# A nanobody on the strands of a Thermodesulfobium cytoskeletal protein

The binder covered a patch of strands and short loops on a polymer-forming cytoskeletal protein from Thermodesulfobium, a surface mixing charged and polar side chains with exposed leucine and tyrosine. All structures and binding outcomes here came from computation rather than experiment.

Target: MLFKVKKGSSPVSPDTILSHKNEFSGTLKGDGNVRIDSLFDGEITIDGELFVGQDGKVNANIKAKKVSVFGEIRGNIEAIEGLIIHNSGKVYGDVKVGVLFVDEGAILEGKSEMLRS

Starting nanobody: QVQLVESGGGLVQAGGSLRLACIASGSTSRIISMAWFRQAPGKEREFVAAIKLLLGRTYYGESVKGRFTISRDNAKNTVYLQMNRLKPEDTAVYFCAAAKTHSDGYPDESTYDFWGQGTQVTVSS

Predicted complex (target, then binder):
Amino acid sequence: MLFKVKKGSSPVSPDTILSHKNEFSGTLKGDGNVRIDSLFDGEITIDGELFVGQDGKVNANIKAKKVSVFGEIRGNIEAIEGLIIHNSGKVYGDVKVGVLFVDEGAILEGKSEMLRS
Amino acid sequence: QVQLVESGGGLVQAGGSLRLACIASGSTSRIISMAWFRQAPGKEREFVAAIKLLLGRTYYGESVKGRFTISRDNAKNTVYLQMNRLKPEDTAVYFCAAAKTHSDGYPDESTYDFWGQGTQVTVSS
Repeated sequence: MLFKVKKGSSPVSPDTILSHKNEFSGTLKGDGNVRIDSLFDGEITIDGELFVGQDGKVNANIKAKKVSVFGEIRGNIEAIEGLIIHNSGKVYGDVKVGVLFVDEGAILEGKSEMLRS
Repeated sequence: QVQLVESGGGLVQAGGSLRLACIASGSTSRIISMAWFRQAPGKEREFVAAIKLLLGRTYYGESVKGRFTISRDNAKNTVYLQMNRLKPEDTAVYFCAAAKTHSDGYPDESTYDFWGQGTQVTVSS
């Protein structure tokens, strides 16, 4: 049975874009939506949606409402509302999620745990 | 399951150099950083150097800064420790370590999930 999210809700207009051909290191904390199309190493905590574009590579522990992955994430993910790993997406780490969708061709290597609330 | 295998240890005279290598094998896809620690007889294990694999950012213990260089070859799942101007105080078993989900506590042993068996480095006067 396929996990269903509203179609056409992703991606939304991001409040922050870490664009192609850049490298970032540190802590990203914020209230809003973030798109990452570049290399990021550190921690991410946002009250919104995180989009990792196809060229994005993120080595971080992540807390967000929603996470959509077209690129790569290494680290643990807590996505209160849900995690979507698209067909090019790769996640290496443990995930705690409200809802989990793993598209054909996506990789999830780690434990998954459904959040209860 | 990750295995870490160190090589390149040995006996060297003070002022000399050695290059250690650590090859990671097995389920390495989650590894985000690697490090070297060392332990002399009767002493606590001491942080030597760490490298974050994505961006190549490096960190060093104060006693080795300027003399040791950590580097990586991500294609070979290998990190190196180039040790120059060696002193008798550098004599220790050197351990490779790897972390899979944490990056902020790089000098702390508890940060690292996998450990090698160690390689002996002995620096004579």

Numbering is sequential along each chain, with no antibody scheme. Initially, the binder's CDR1 lay along target N59, R74, Y92, G93, D94 and E109, while CDR2 covered E23, L39, D41, K57 and N59. Each variant was made from the incumbent, the best design up to then, and compared with it.

## The CDR2 and CDR1 contacts

L55F replaced a CDR2 leucine that rested against target E23, L39 and D41. Against the incumbent, predicted binding was far weaker. The variant could not be placed reliably, perhaps because a flat ring fitted poorly where a branched chain had sat.

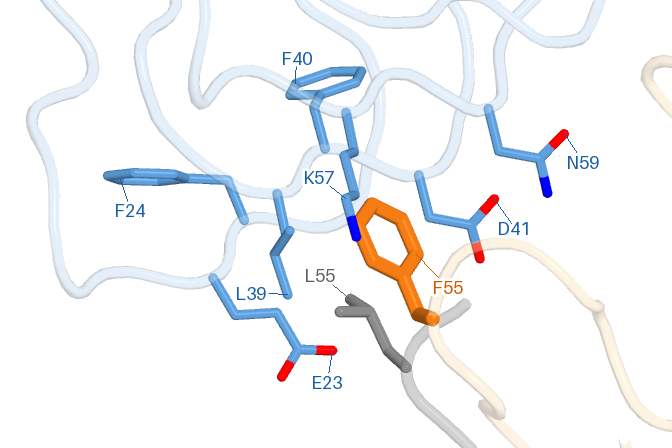
L55F near target E23, L39 and D41, with the old side chain gray, the new one orange and target residues blue. The close-ups each come from a single predicted structure, whose polar contacts are dashed; the discussion ignores those that don't recur across predictions.

I32Y changed a CDR1 isoleucine lying against target N59 and R74. The substitution sharply reduced predicted affinity. No dependable binding mode emerged, and tyrosine may have been too long for the space.

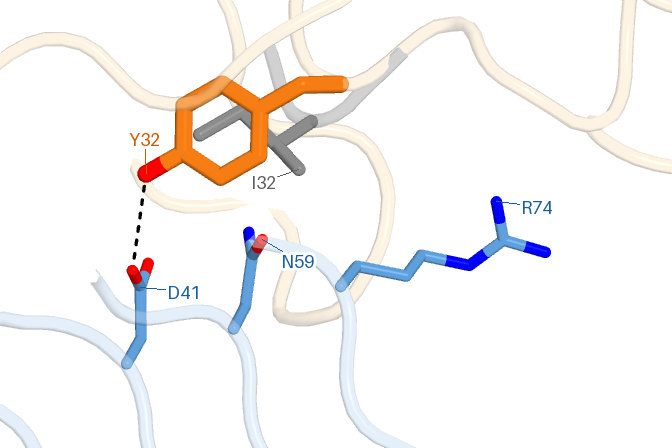
I32Y with target D41, N59 and R74.

S29K replaced a CDR1 serine that touched target Y92 and hydrogen-bonded to E109 and, through its backbone, to R74. If tested, it would be expected to come out ahead, and it became the incumbent. Lysine kept the backbone bond and Y92 contact but lost the E109 bond and sat near the like-charged R74. Binder I31 gained a backbone hydrogen bond to R74, while binder R30 left Y92. The new bond, or general attraction to nearby acidic residues, may have outweighed those costs.

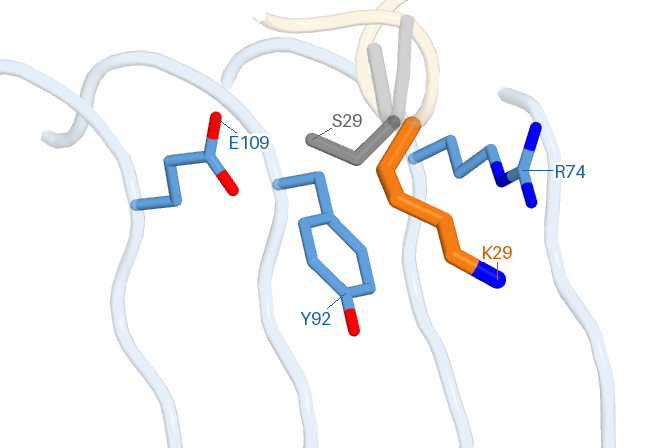
S29K with target R74, Y92 and E109.

## CDR3 beside target N61

T101I altered a CDR3 threonine that only grazed target N61 and N76. Modelled binding was weaker than the incumbent's. Isoleucine settled against target A60, N61 and G75, and binder R30 regained Y92, so the contacts did not explain the loss. Possibly a greasy side chain was unwelcome beside the asparagines.

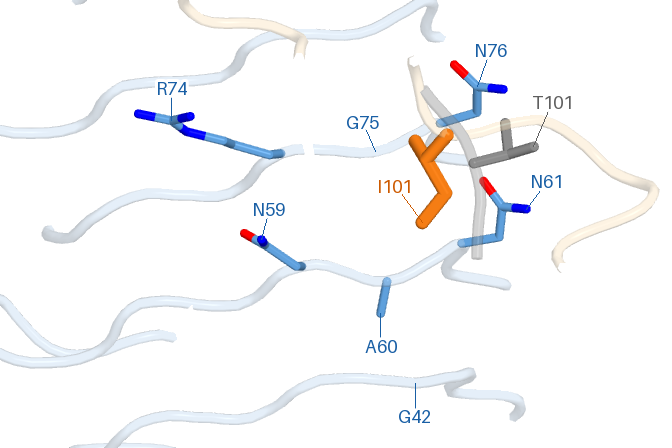
T101I with target A60, N61, G75 and N76.

## Binder position 54 and the CDR1 side

L54I changed the CDR2 leucine nestled against target L39, K57 and N59. This substitution greatly lowered predicted affinity and left the complex uncertain. Isoleucine is equally hydrophobic but branches closer to the backbone, so shape probably mattered.

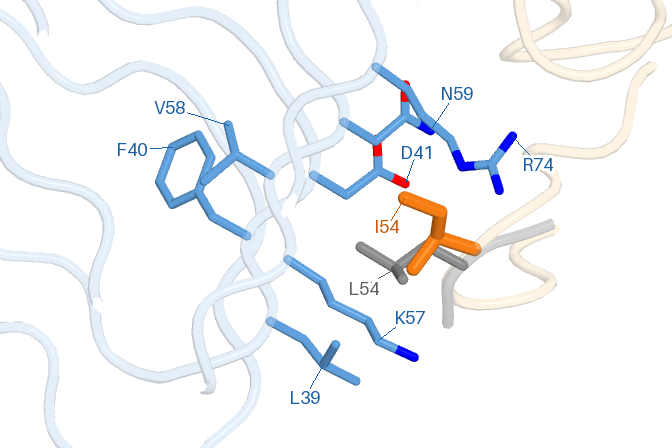
L54I with target L39, K57 and N59.

L54N put an amide in that same spot against target L39, K57 and N59. It would be expected to finish far behind the incumbent. No trustworthy placement was found. Asparagine roughly mimics leucine's outline, but presumably made a poor partner for the nonpolar L39.

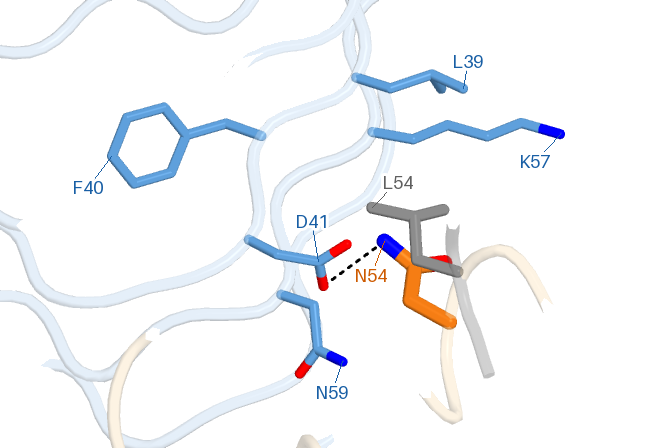
L54N with target L39, K57 and N59.

I32Y was tried again, now alongside K29, replacing the isoleucine that met target N59 and R74. Predicted binding was far weaker than the incumbent's. The placement was again unreliable, suggesting that the trouble with tyrosine did not depend on position 29.

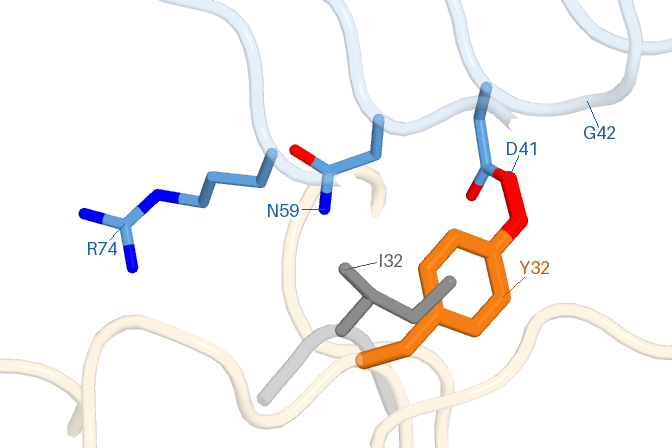
I32Y with target D41, G42, N59 and R74.

K29Q removed the charge from the lysine that touched target Y92 and bonded through its backbone to the like-charged R74. The substitution reduced modelled affinity. Glutamine kept the backbone bond and Y92 contact and added a hydrogen bond to R74, while binder R30 returned to Y92. However, binder I31 lost its backbone bond to R74, so that bond or the positive charge was probably worth more than the gains.

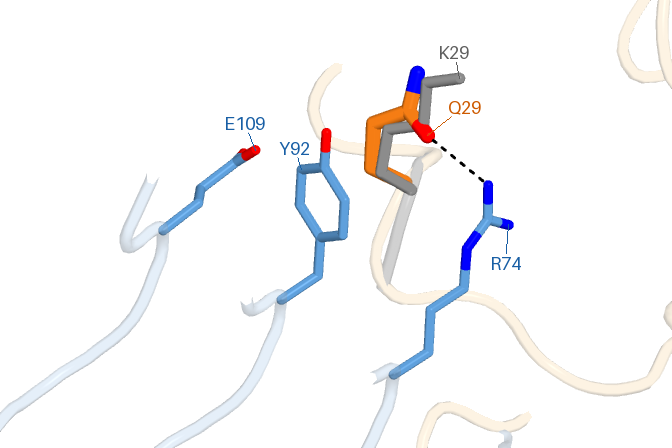
K29Q with target R74, Y92 and E109.

L54F brought an aromatic ring to the leucine's site against target L39, K57 and N59. It would be expected to trail the incumbent by a wide margin. No convincing complex formed in the model, another hint that hydrophobicity alone was insufficient.

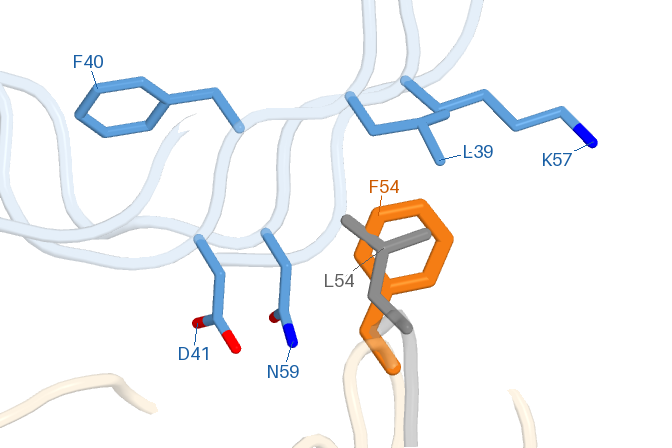
L54F with target L39, K57 and N59.

L54Y offered a ring with a hydroxyl in place of the leucine touching target L39, K57 and N59. Computed binding was much weaker than the incumbent's, and the binder's position was unresolved. With an isomer, an amide and both rings faring alike, the site seemed to need leucine's shape and nonpolar character together.

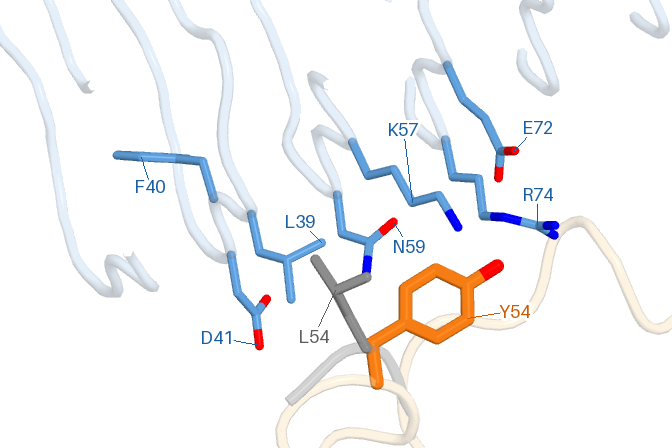
L54Y with target L39, K57, N59, E72 and R74.

## Around target D41 and R74

K52N replaced a CDR2 lysine that just brushed target D41. The substitution cut predicted affinity severely. Asparagine hydrogen-bonded to D41, binder H102 also bonded to and leaned on D41, and binder R30 regained Y92. But the backbone hydrogen bonds from binder I31 to target R74 and binder H102 to target N61 disappeared. Losing these, along with a positive charge near D41, probably outweighed the additions.

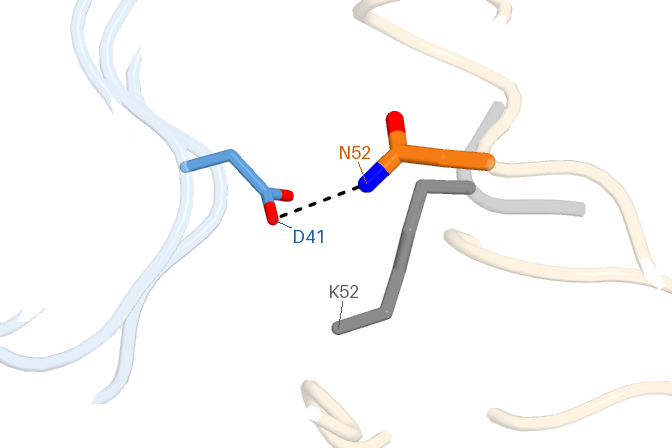
K52N with target D41.

I31E changed a CDR1 residue whose contact was a backbone hydrogen bond to target R74. In a test, it would be expected to fall far behind the incumbent. It yielded no reliable complex, which a backbone contact did not readily explain. The isoleucine may have helped hold the loop in shape.

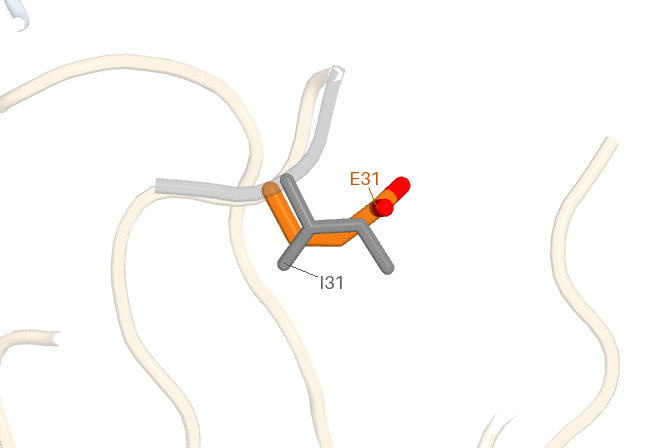
I31E, with no target residue close enough to be drawn.

## The patch at target E23 and L39

L55Y replaced the leucine lying across target E23, L39 and D41. Compared with the incumbent, predicted binding was far weaker. The placement was doubtful, as with phenylalanine, so a hydroxyl apparently could not rescue a ring here.

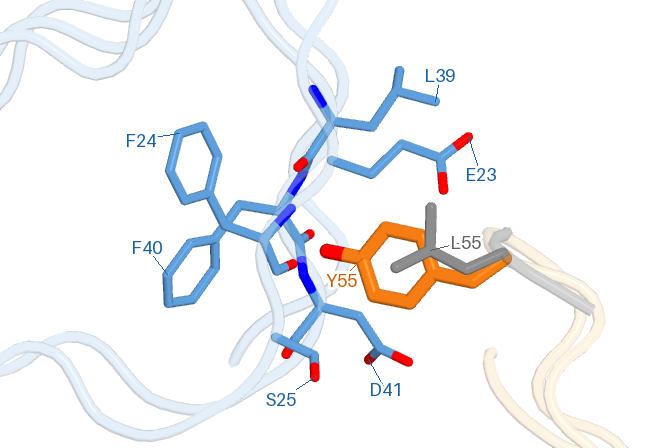
L55Y laid onto the earlier design's pose, with target E23, L39 and D41.

L55S swapped the same leucine, against target E23, L39 and D41, for a small polar residue. The substitution strongly reduced modelled affinity and gave no credible binding mode. Serine probably left L39 uncovered, so avoiding bulk was not enough.

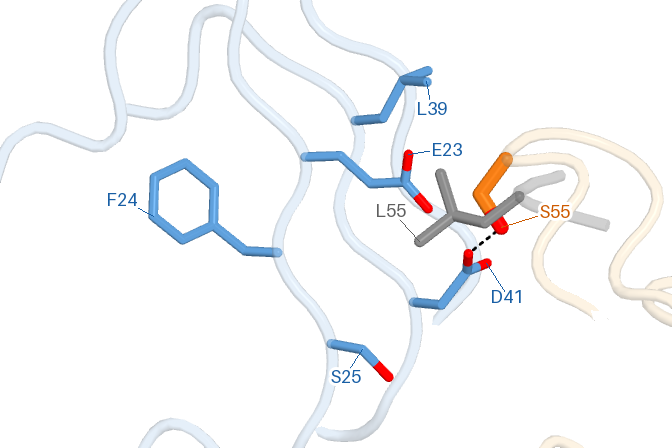
L55S with target E23, L39 and D41.

L55H placed a smaller, polar ring where leucine met target E23, L39 and D41. It would be expected to land well behind the incumbent, by a large margin. Its placement was also uncertain. Histidine can pair with acidic groups, but seemingly could not replace leucine's nonpolar fit.

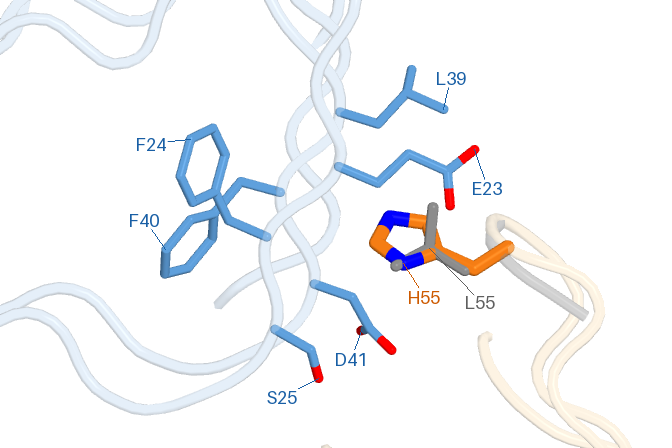
L55H with target E23, F24, S25, L39 and D41.

## The CDR1 and CDR2 flanks

K29D reversed the charge of the lysine that touched target Y92 and made a backbone bond to R74. Predicted binding was far weaker than the incumbent's. Aspartate kept both contacts but sat near the like-charged target E109. Binder I31 lost its bond to R74, and binder L54 lost contact with target L39. Lysine beating the neutral residues, with aspartate far behind, suggested that E109 influenced this position more than R74's charge did.

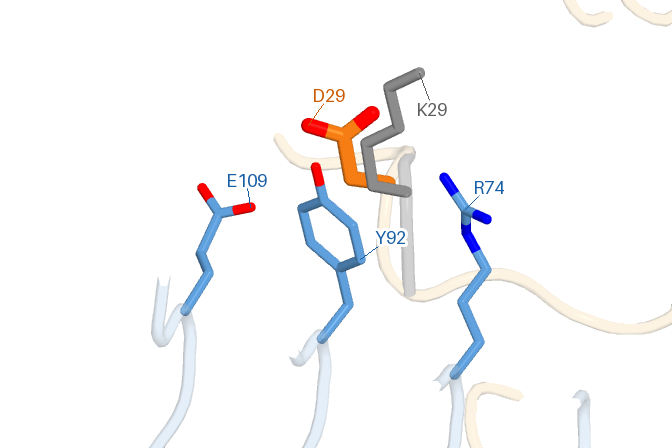
K29D with target R74, Y92 and E109.

L55G removed the side chain that covered target E23, L39 and D41. The substitution greatly diminished computed affinity. The binder shifted, with glycine scarcely reaching L39. Binder R30 met target E109, K52 formed a salt bridge with D41, and L54 made a backbone bond to N59, but I32 left N59 and L54 left L39. Leucine 55 therefore probably helped seat the other hydrophobic contacts too.

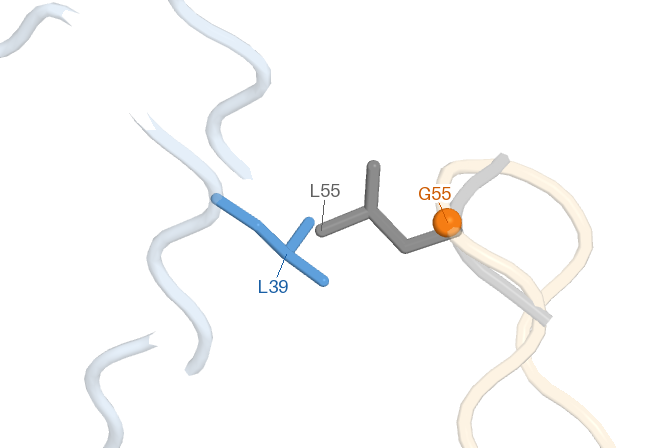
L55G with target L39, the old binder laid onto the new pose.

## CDR3 over target G42

H102Y changed a CDR3 histidine that lay on target G42 and E43 and made a backbone hydrogen bond to N61. If tested, it would be expected to come out ahead, and it became the incumbent. Tyrosine kept those contacts and extended to target D41, while binder R30 regained Y92. Glycine has no side chain, so G42 plausibly offered an open surface for the larger ring.

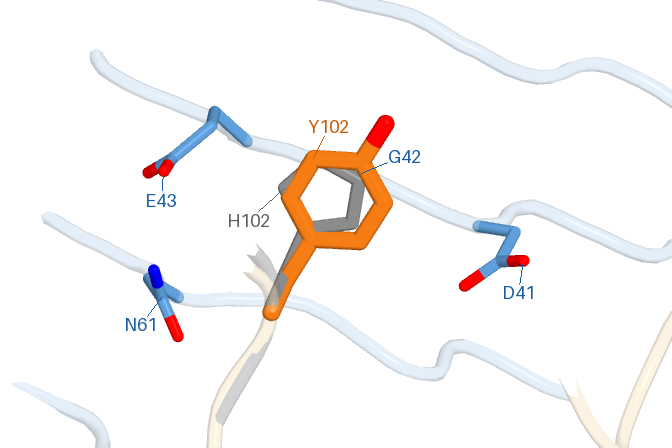
H102Y with target D41, G42, E43 and N61.

## What this target wants from a binder

The best design carried S29K and H102Y. It was predicted to bind better than the start, with a confidently modelled interface.

Final nanobody: QVQLVESGGGLVQAGGSLRLACIASGSTKRIISMAWFRQAPGKEREFVAAIKLLLGRTYYGESVKGRFTISRDNAKNTVYLQMNRLKPEDTAVYFCAAAKTYSDGYPDESTYDFWGQGTQVTVSS

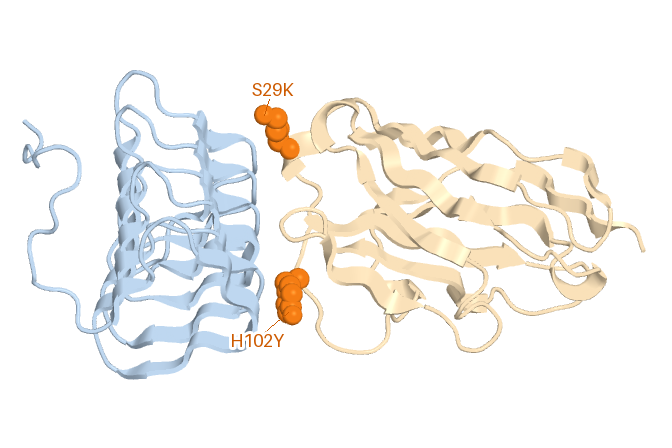
The final complex, with the target pale blue, the binder pale orange and the side chains that differ from the start as orange spheres.

The predictions favored leucines at binder positions 54 and 55, covering target L39 and its neighbours, and isoleucine at 32 against N59 and R74. They favored lysine at 29 beside target Y92 and E109, and tyrosine at 102 across D41, G42 and E43. The best design also held backbone hydrogen bonds from binder K29 and I31 to target R74 and from Y102 to N61, plus a salt bridge from binder R30 to target D94, although R30 was never varied.

The predictions argued against rings at 32, 54 or 55, isoleucine or asparagine at 54, small residues at 55, and acids at 29 or 31. They also preferred keeping K52 and T101, despite their faint contacts. Extra contacts did not ensure better predicted binding, particularly when backbone hydrogen bonds were lost in exchange.